User: The target is the bacterial protein GlcG.

Target sequence: MLDLETANNIVNHIIDAARKRDDLNPMTAVVLDSGGSVICSQRQDGASPIRVDLAKGKAHGAVMMGISSRKLGERAEHQAYFIQAVNAICDGSLVAVAGGVLIRDNSGNVIGAVGVTGDTSDNDEELAVAAVEAQGLKADV

Starting binder: LREAILRFAEENRGVILSIFRKEGKTYTEADKREFERRFVPMGIKAYRYFVARGMNAAERLREFLKPFLVFLAEDIAER

The two are predicted to dock like this:
């Protein structure tokens, strides 16, 4: 089970890395447990109010569907109407672009997800992966 | 409800098997357990969503489960 300390370490890692990079727009990160409930989140100063919901949606869609938000986006290219239905069933909390990463323990179990938004989707995902791996956990993209 | 969703999966087992065969893979008991572990909870959530909105929930569930079954089978077979 993903605990608060580990979730905070993940979010802190993302925000600290983003703070050191002058080329990034303000970042927001949200960590969810395996049931899709928020454990913790941080929004950098200057990030717009919608960013928490976007980061959450990337992680929530990933937890609910069992694949990263990048892969959800790839599947939407072939099953657009199905992904729209899933989004509606999730009450709009599904953002099918890179930046939402499943968190797996070393046995391969999904223990949560982290969602990152603020810059390009590739940069968002890169920060998420690095933060999860820094905890000795597996990032599933 | 759970039993109806599982019955839907068994009725469409041929679709699952054809997806695995296309990937050059055999649909194992472990794959079936993984499929059902993901298929059933989302099916229940979808059904409750349709009921809450006054839709024909049984018909809408069936329309949702078919593409969802394809989605999951493809995901599991590709891993």
């Amino acid at each position: 089970m993903l605990d608060l300390e580990t979730a905070n370490n993940i979010v802190n890692h993302i925000i600290d890395a983003a703070r050191k990079r002058d080329d990034l727009n303000p970042m927001t990160a949200v960590v969810l447990d395996s049931g899709g409930s928020v454990i913790c989140s941080q929004r950098q100063d200057g990030a717009s109010p919608i960013r928490v919901d976007l980061a959450k949606g990337k992680a929530h869609g990933a937890v609910m569907m069992g694949i990263s938000s990048r892969k959800l986006g790839e599947r939407a290219e072939h099953q657009a109407y199905f992904i729209q239905a899933v989004n509606a069933i999730c009450d709009g909390s599904l953002v099918a672009v890179a930046g939402g990463v499943l968190i797996r323990d070393n046995s391969g179990n999904v223990i949560g997800a982290v969602g990152v938004t603020g810059d390009t989707s590739d940069n968002d995902e890169e920060l998420a992966v690095a933060a999860v791996e820094a905890q000795g956990l597996k990032a599933d993209v | 409800l759970r039993e109806a969703i599982l019955r839907f999966a068994e009725e469409n087992r041929g679709v699952i098997l054809s997806i695995f065969r296309k990937e050059g893979k055999t649909y194992t008991e472990a794959d079936k357990r993984e499929f059902e572990r993901r298929f059933v909870p989302m099916g229940i959530k979808a059904y409750r969503y349709f009921v809450a909105r006054g839709m024909n929930a049984a018909e809408r569930l069936r329309e949702f489960l078919k593409p969802f079954l394809v989605f999951l089978a493809e995901d599991i077979a590709e891993r």

All structures and binding outcomes here are computed, not measured.

The first mutant is F68Q+E74Q, in binder helix 3. F68 rests against target M65 and F82, while E74 grazes target R75. Is it predicted to bind less or more avidly than the starting design?

Reply: Far less avidly, with no reliable pose, so the start remains the incumbent. Polar glutamine probably suits that greasy patch poorly, though either swap could be responsible.

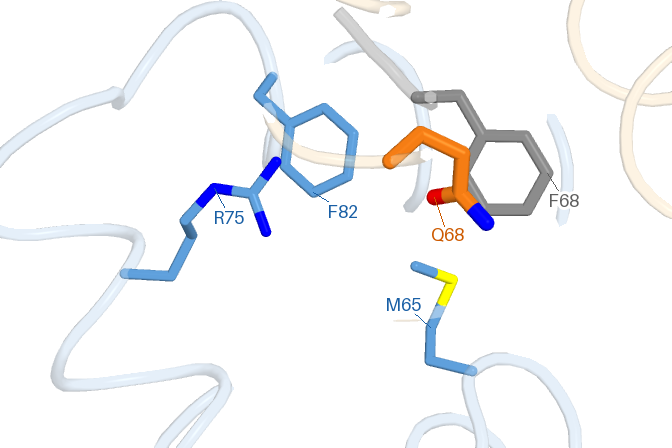
F68Q near target M65, R75 and F82, with the old side chain gray, the new one orange and target residues blue. Each close-up shows one of several predicted models, with close polar atoms joined by dashes; the description keeps to bonds found in a majority of the models.

User: F50, in binder helix 2, only brushes target I89. True or false: F50L is predicted to favor binding over the incumbent.

Reply: False; it is predicted to disfavor binding heavily, and the pose becomes uncertain. So faint a contact doesn't explain the loss.

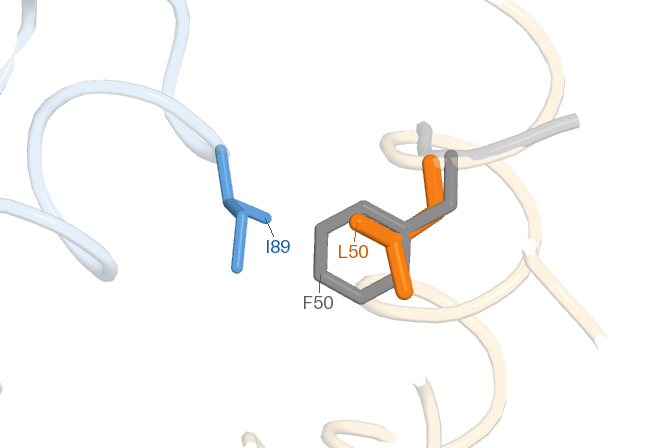
F50L laid onto the earlier design's pose, beside target I89.

User: P67, in binder helix 3, touches target F82, and its backbone hydrogen-bonds to target Q79. Does P67T retain less predicted affinity than the incumbent?

Reply: Yes, far less, and no dependable pose emerges. Proline's ring may shape the local backbone to meet the target.

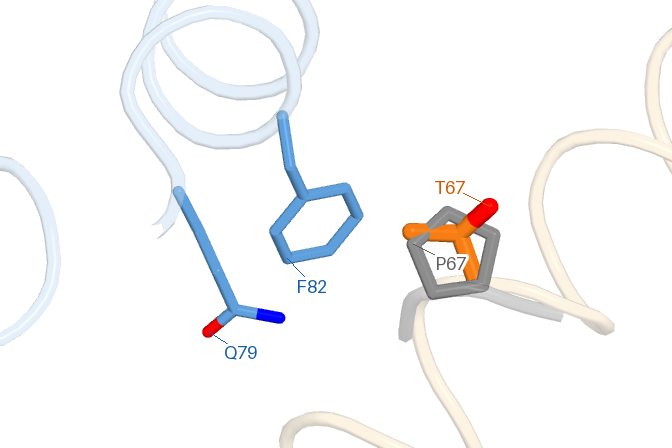
P67T with target Q79 and F82.

User: Binder E74 has only that glancing contact with target R75. Does E74V strengthen or weaken the modelled complex?

Reply: It weakens it greatly, leaving the placement unresolved. An acidic side chain may attract the arginine even without close contact, which valine cannot do.

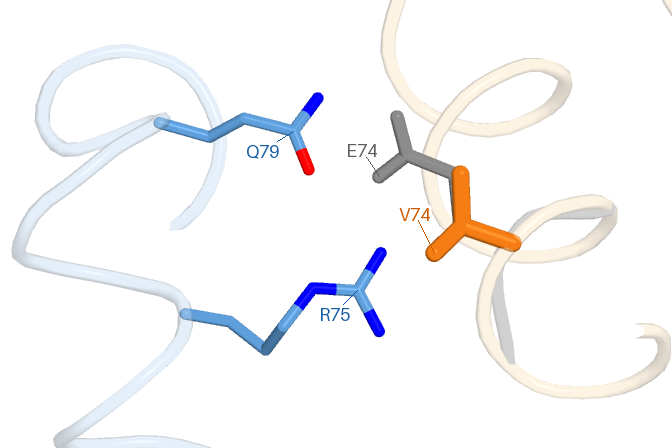
E74V overlaid on the earlier design's pose, near target R75 and Q79.

User: K45, in binder helix 2, lies against target I89. Is K45Y expected to bind less or more avidly?

Reply: Far less avidly, and its contacts cannot be assigned. Lysine's flexible stem may fit where a rigid ring cannot.

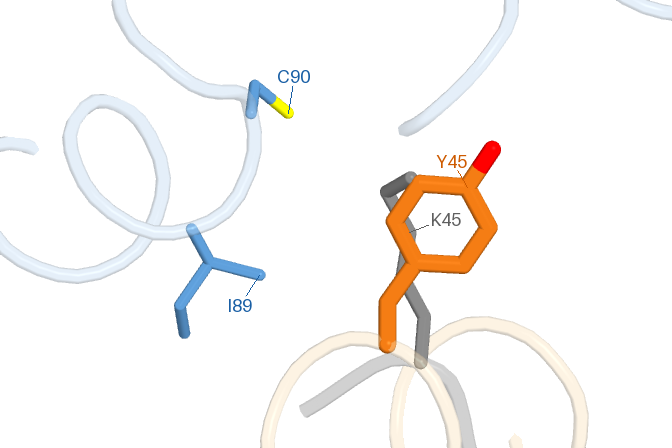
K45Y with target I89 and C90.

User: R53, in binder helix 2, forms a salt bridge with target D91. True or false: R53L would favor predicted binding.

Reply: False; it strongly disfavors it, with no settled pose. Leucine cannot pair with aspartate, the likely cost.

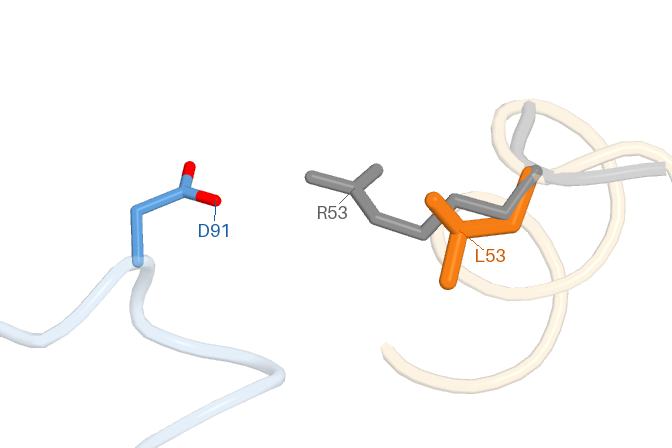
R53L placed on the earlier design's pose, beside target D91.

User: F71, in binder helix 3, nestles among target M65, I67, L72, R75 and F82, with a backbone hydrogen bond to that arginine. Does F71Y retain less computed affinity?

Reply: Yes, much less, and the docking is unreliable. The added hydroxyl may be hard to accommodate in this largely nonpolar pocket.

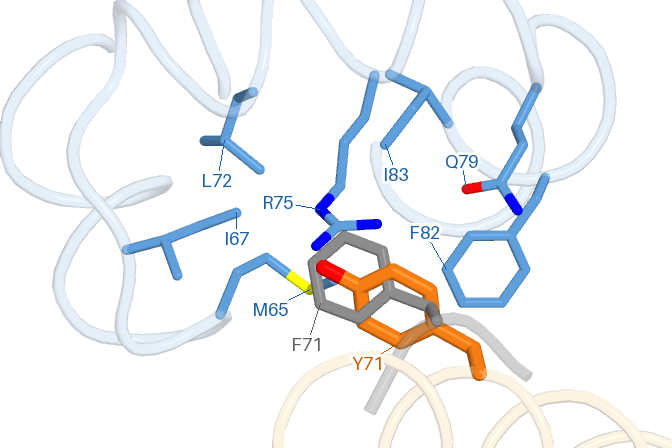
F71Y among target M65, I67, L72, R75 and F82.

User: Does F68M, replacing the binder ring against target M65 and F82, strengthen or weaken the predicted complex?

Reply: It weakens it, and no clear pose results. Methionine is also hydrophobic, which suggests that the ring's shape matters too.

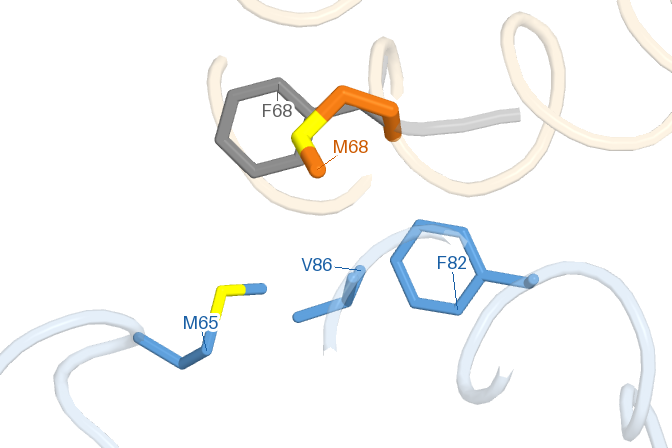
F68M with target M65, F82 and V86.

User: R38, in binder helix 2, hydrogen-bonds to the backbone of target M65. Is R38D predicted to bind less or more avidly?

Reply: Far less avidly, without a trustworthy pose. Aspartate is short and cannot donate that hydrogen bond, which may explain the drop.

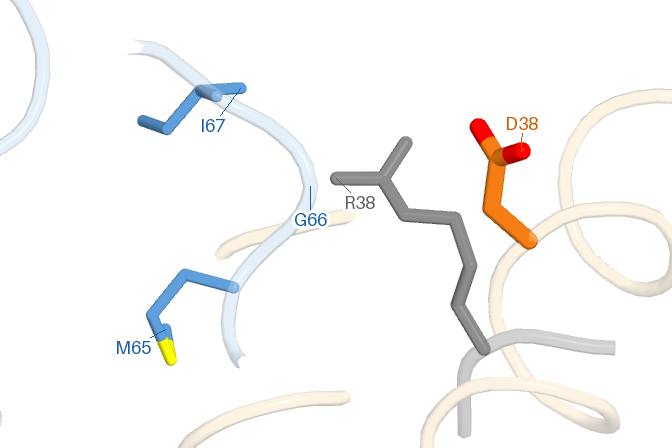
R38D with target M65, G66 and I67.

User: In binder helix 3, F64 covers target F82, V86 and I89, and F68 meets target M65 and F82. True or false: F64W+F68Y would favor modelled binding.

Reply: False; it sharply disfavors it, and the arrangement is uncertain. Larger, more polar rings may fit badly, but neither swap is isolated.

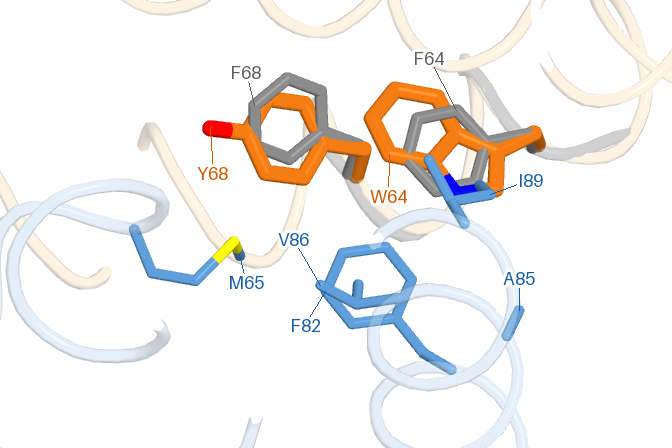
F64W+F68Y laid onto the earlier design's pose, with target M65, F82, V86 and I89.

User: D75, in binder helix 3, skims target I67 and R75. Does D75L retain less predicted affinity?

Reply: Yes, it retains less, with no firm pose. Leucine may be a poor neighbor for the charged arginine. The start is still the incumbent.

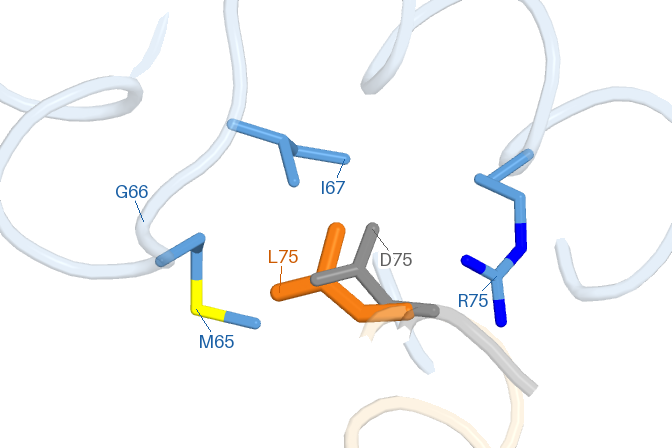
D75L overlaid on the earlier design's pose, near target I67 and R75.

User: P41Q+D75S changes that same aspartate along with P41, in binder helix 2, which has no consistent target contact. Does it strengthen or weaken the computed complex?

Reply: It strengthens it and becomes the incumbent. Binder Q41 hydrogen-bonds to target S34's backbone and leans on target M64, while binder S75 hydrogen-bonds to target R75. Binder E34 gains a salt bridge with target R104, and binder M42 reaches target I89 and C90. Binder R38 loses its bond to target M65, and binder F71 loses its contact with target L72 and its bond to target R75. The new polar contacts plausibly help, but neither swap earns the credit alone.

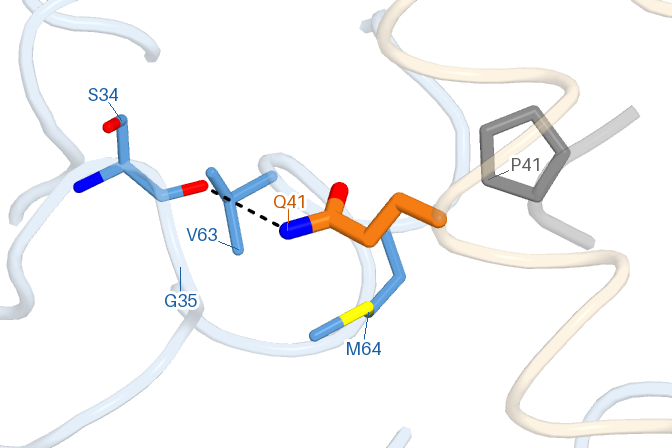
P41Q with target S34, G35, V63 and M64.

User: Y49, in binder helix 2, covers target A88 and I89, and binder P67 touches target F82. Is Y49V+P67D predicted to bind less or more avidly than this incumbent?

Reply: Less avidly. Binder V49 keeps only target I89, binder D67 still meets target F82, and binder S75 picks up target I67. Reduced coverage or a charge against a nonpolar ring could each be responsible.

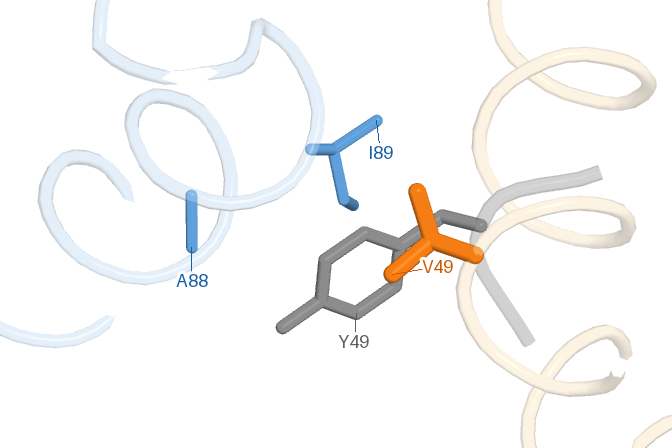
Y49V with target A88 and I89.

User: R37, in binder helix 2, hydrogen-bonds to target S34. True or false: R37Y would favor predicted binding.

Reply: True, and the swap joins the incumbent. Binder Y37 both hydrogen-bonds to target S34 and presses against it, although binder Q41 loses its bond there. The ring probably adds useful surface contact while preserving a polar link.

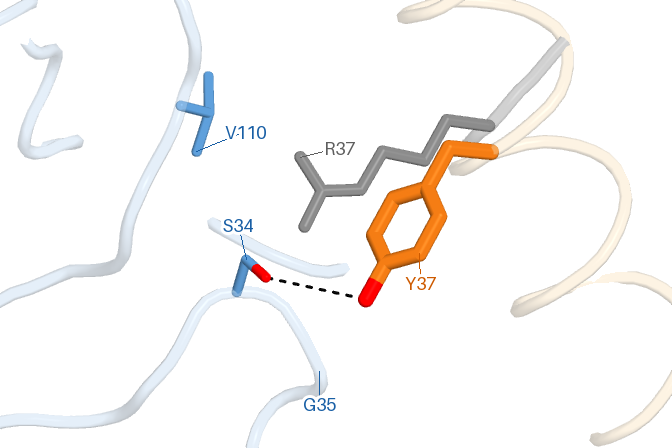
R37Y with target S34, G35 and V110.

User: Binder F71 now sits among target M65, I67, R75 and F82. In this setting, does F71Y retain less computed affinity than the incumbent?

Reply: Yes, far less. Tyrosine keeps those neighbors, and binder E78 gains a salt bridge with target R75, so the contacts don't explain the loss. Burying the hydroxyl may be costly in both settings.

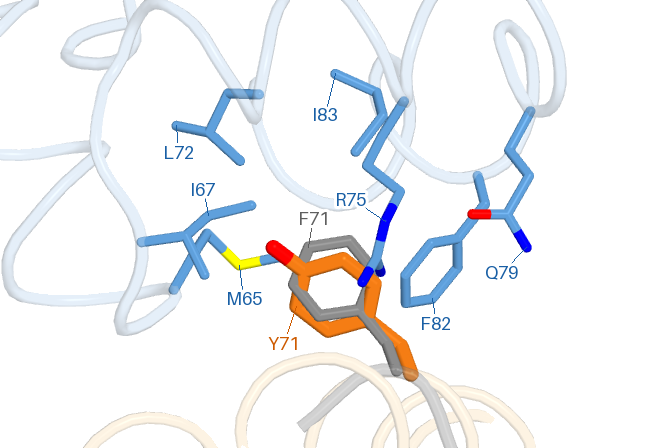
F71Y surrounded by target M65, I67, R75 and F82.

User: Binder Y49 lies over target A88 and I89. Does Y49F strengthen or weaken the modelled complex?

Reply: Neither appreciably, so the incumbent keeps tyrosine. Phenylalanine covers the same residues, suggesting that the hydroxyl contributes little.

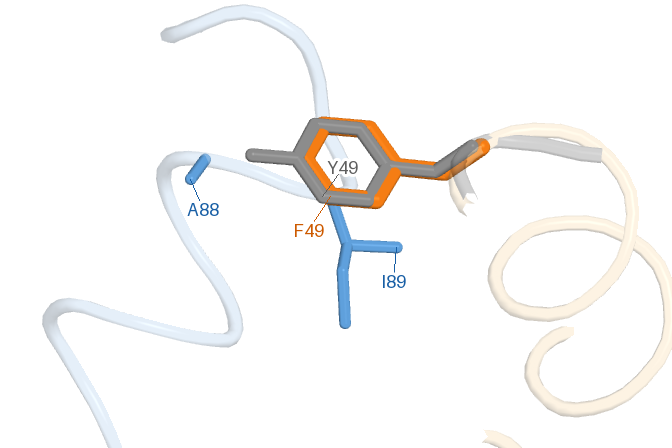
Y49F with target A88 and I89.

User: L72, in binder helix 3, scarcely reaches target M65. Is L72Q expected to bind less or more avidly?

Reply: More avidly, making this mutant the incumbent. Binder Q72 hydrogen-bonds to target M65's backbone, which leucine's side chain cannot do, and that probably accounts for the gain. Binder R38 also trades its contacts with target S34 and V63 for target M65 and G66.

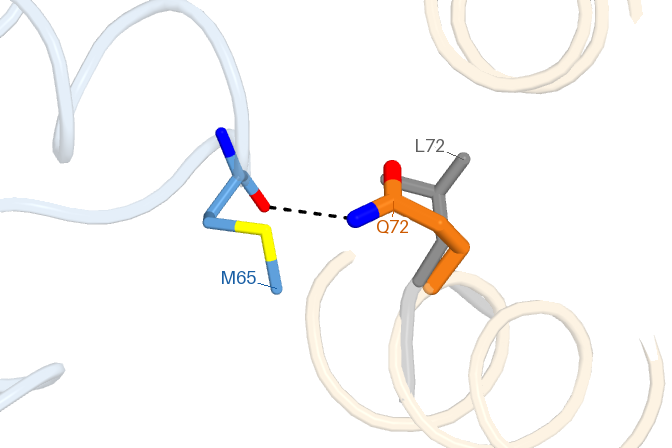
L72Q with target M65.

User: E34, in binder helix 2, forms a salt bridge with target R104. True or false: E34W would favor computed binding.

Reply: False; it greatly disfavors it. Tryptophan touches target G66 and V110, and binder F71 gains target I83, but binder Q41 leaves target M64. The new packing apparently cannot make up for the lost charge pair.

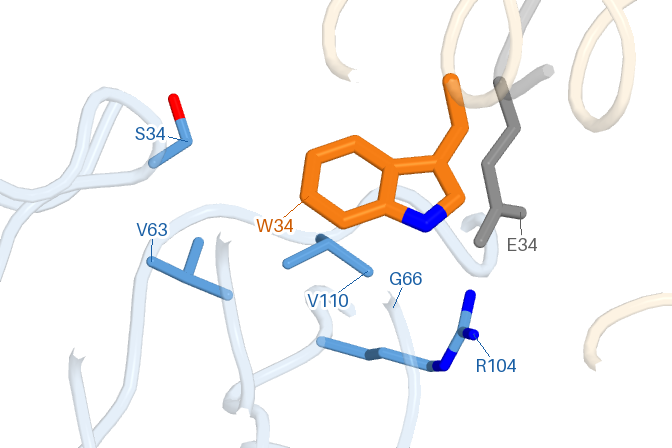
E34W with target G66, R104 and V110.

User: R79, in the binder's terminal loop, lies against target R104 despite their shared positive charge. Does R79W retain less predicted affinity?

Reply: Yes, far less. Tryptophan finds no lasting contact. Binder Y37 leaves target S34 for V110, binder R38 exchanges target M64 for a hydrogen bond to target G66's backbone, and binder Q41 bonds to target V63's backbone. Lost packing and this rearrangement may outweigh any relief from repulsion.

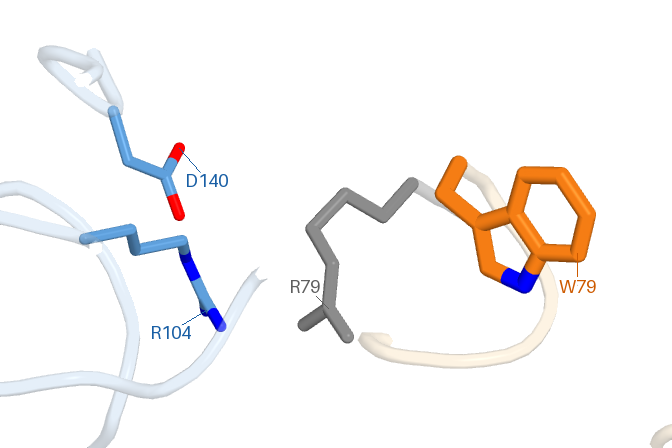
R79W with target R104 and D140.

User: Which design is best overall?

Reply: The incumbent carrying R37Y+P41Q+L72Q+D75S, which is predicted to bind far better than the start and has a confidently modelled interface.

Final binder: LREAILRFAEENRGVILSIFRKEGKTYTEADKREFEYRFVQMGIKAYRYFVARGMNAAERLREFLKPFLVFQAESIAER

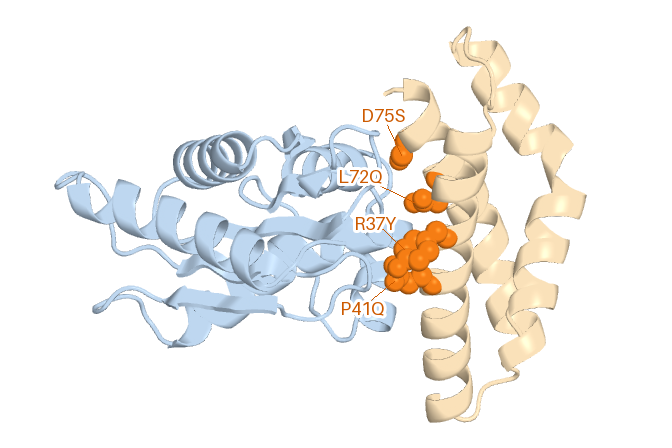
The whole final complex, with the target pale blue, the binder pale orange and side chains that differ from the start as orange spheres.

User: What does this target want from a binder?

Reply: The predictions favor a hydrophobic center with polar partners around it. In binder helix 3, phenylalanines at 64, 68 and 71, together with P67, cover target F82 and the nearby M65, I67 and I89. In binder helix 2, M42, K45, A46 and an aromatic ring at 49, either tyrosine or phenylalanine, gather around target I89.

Around that center, they favor side chains that can hydrogen-bond: binder Y37 and Q41 to target S34, binder Q72 to target M65's backbone, and binder S75 to target R75, though the swaps at 41 and 75 are supported only as a pair. They also favor glutamates at binder 34 and 74, facing target R104 and R75, and keeping the binder's arginines at 38, 53 and 79.

They argue against a hydroxyl on the ring at binder 71, methionine at 68, tyrosine at 45, threonine at 67, and trading charge pairs for hydrophobic bulk. Even binder residues that look dispensable, such as F50 and R79, can cost much predicted affinity when swapped.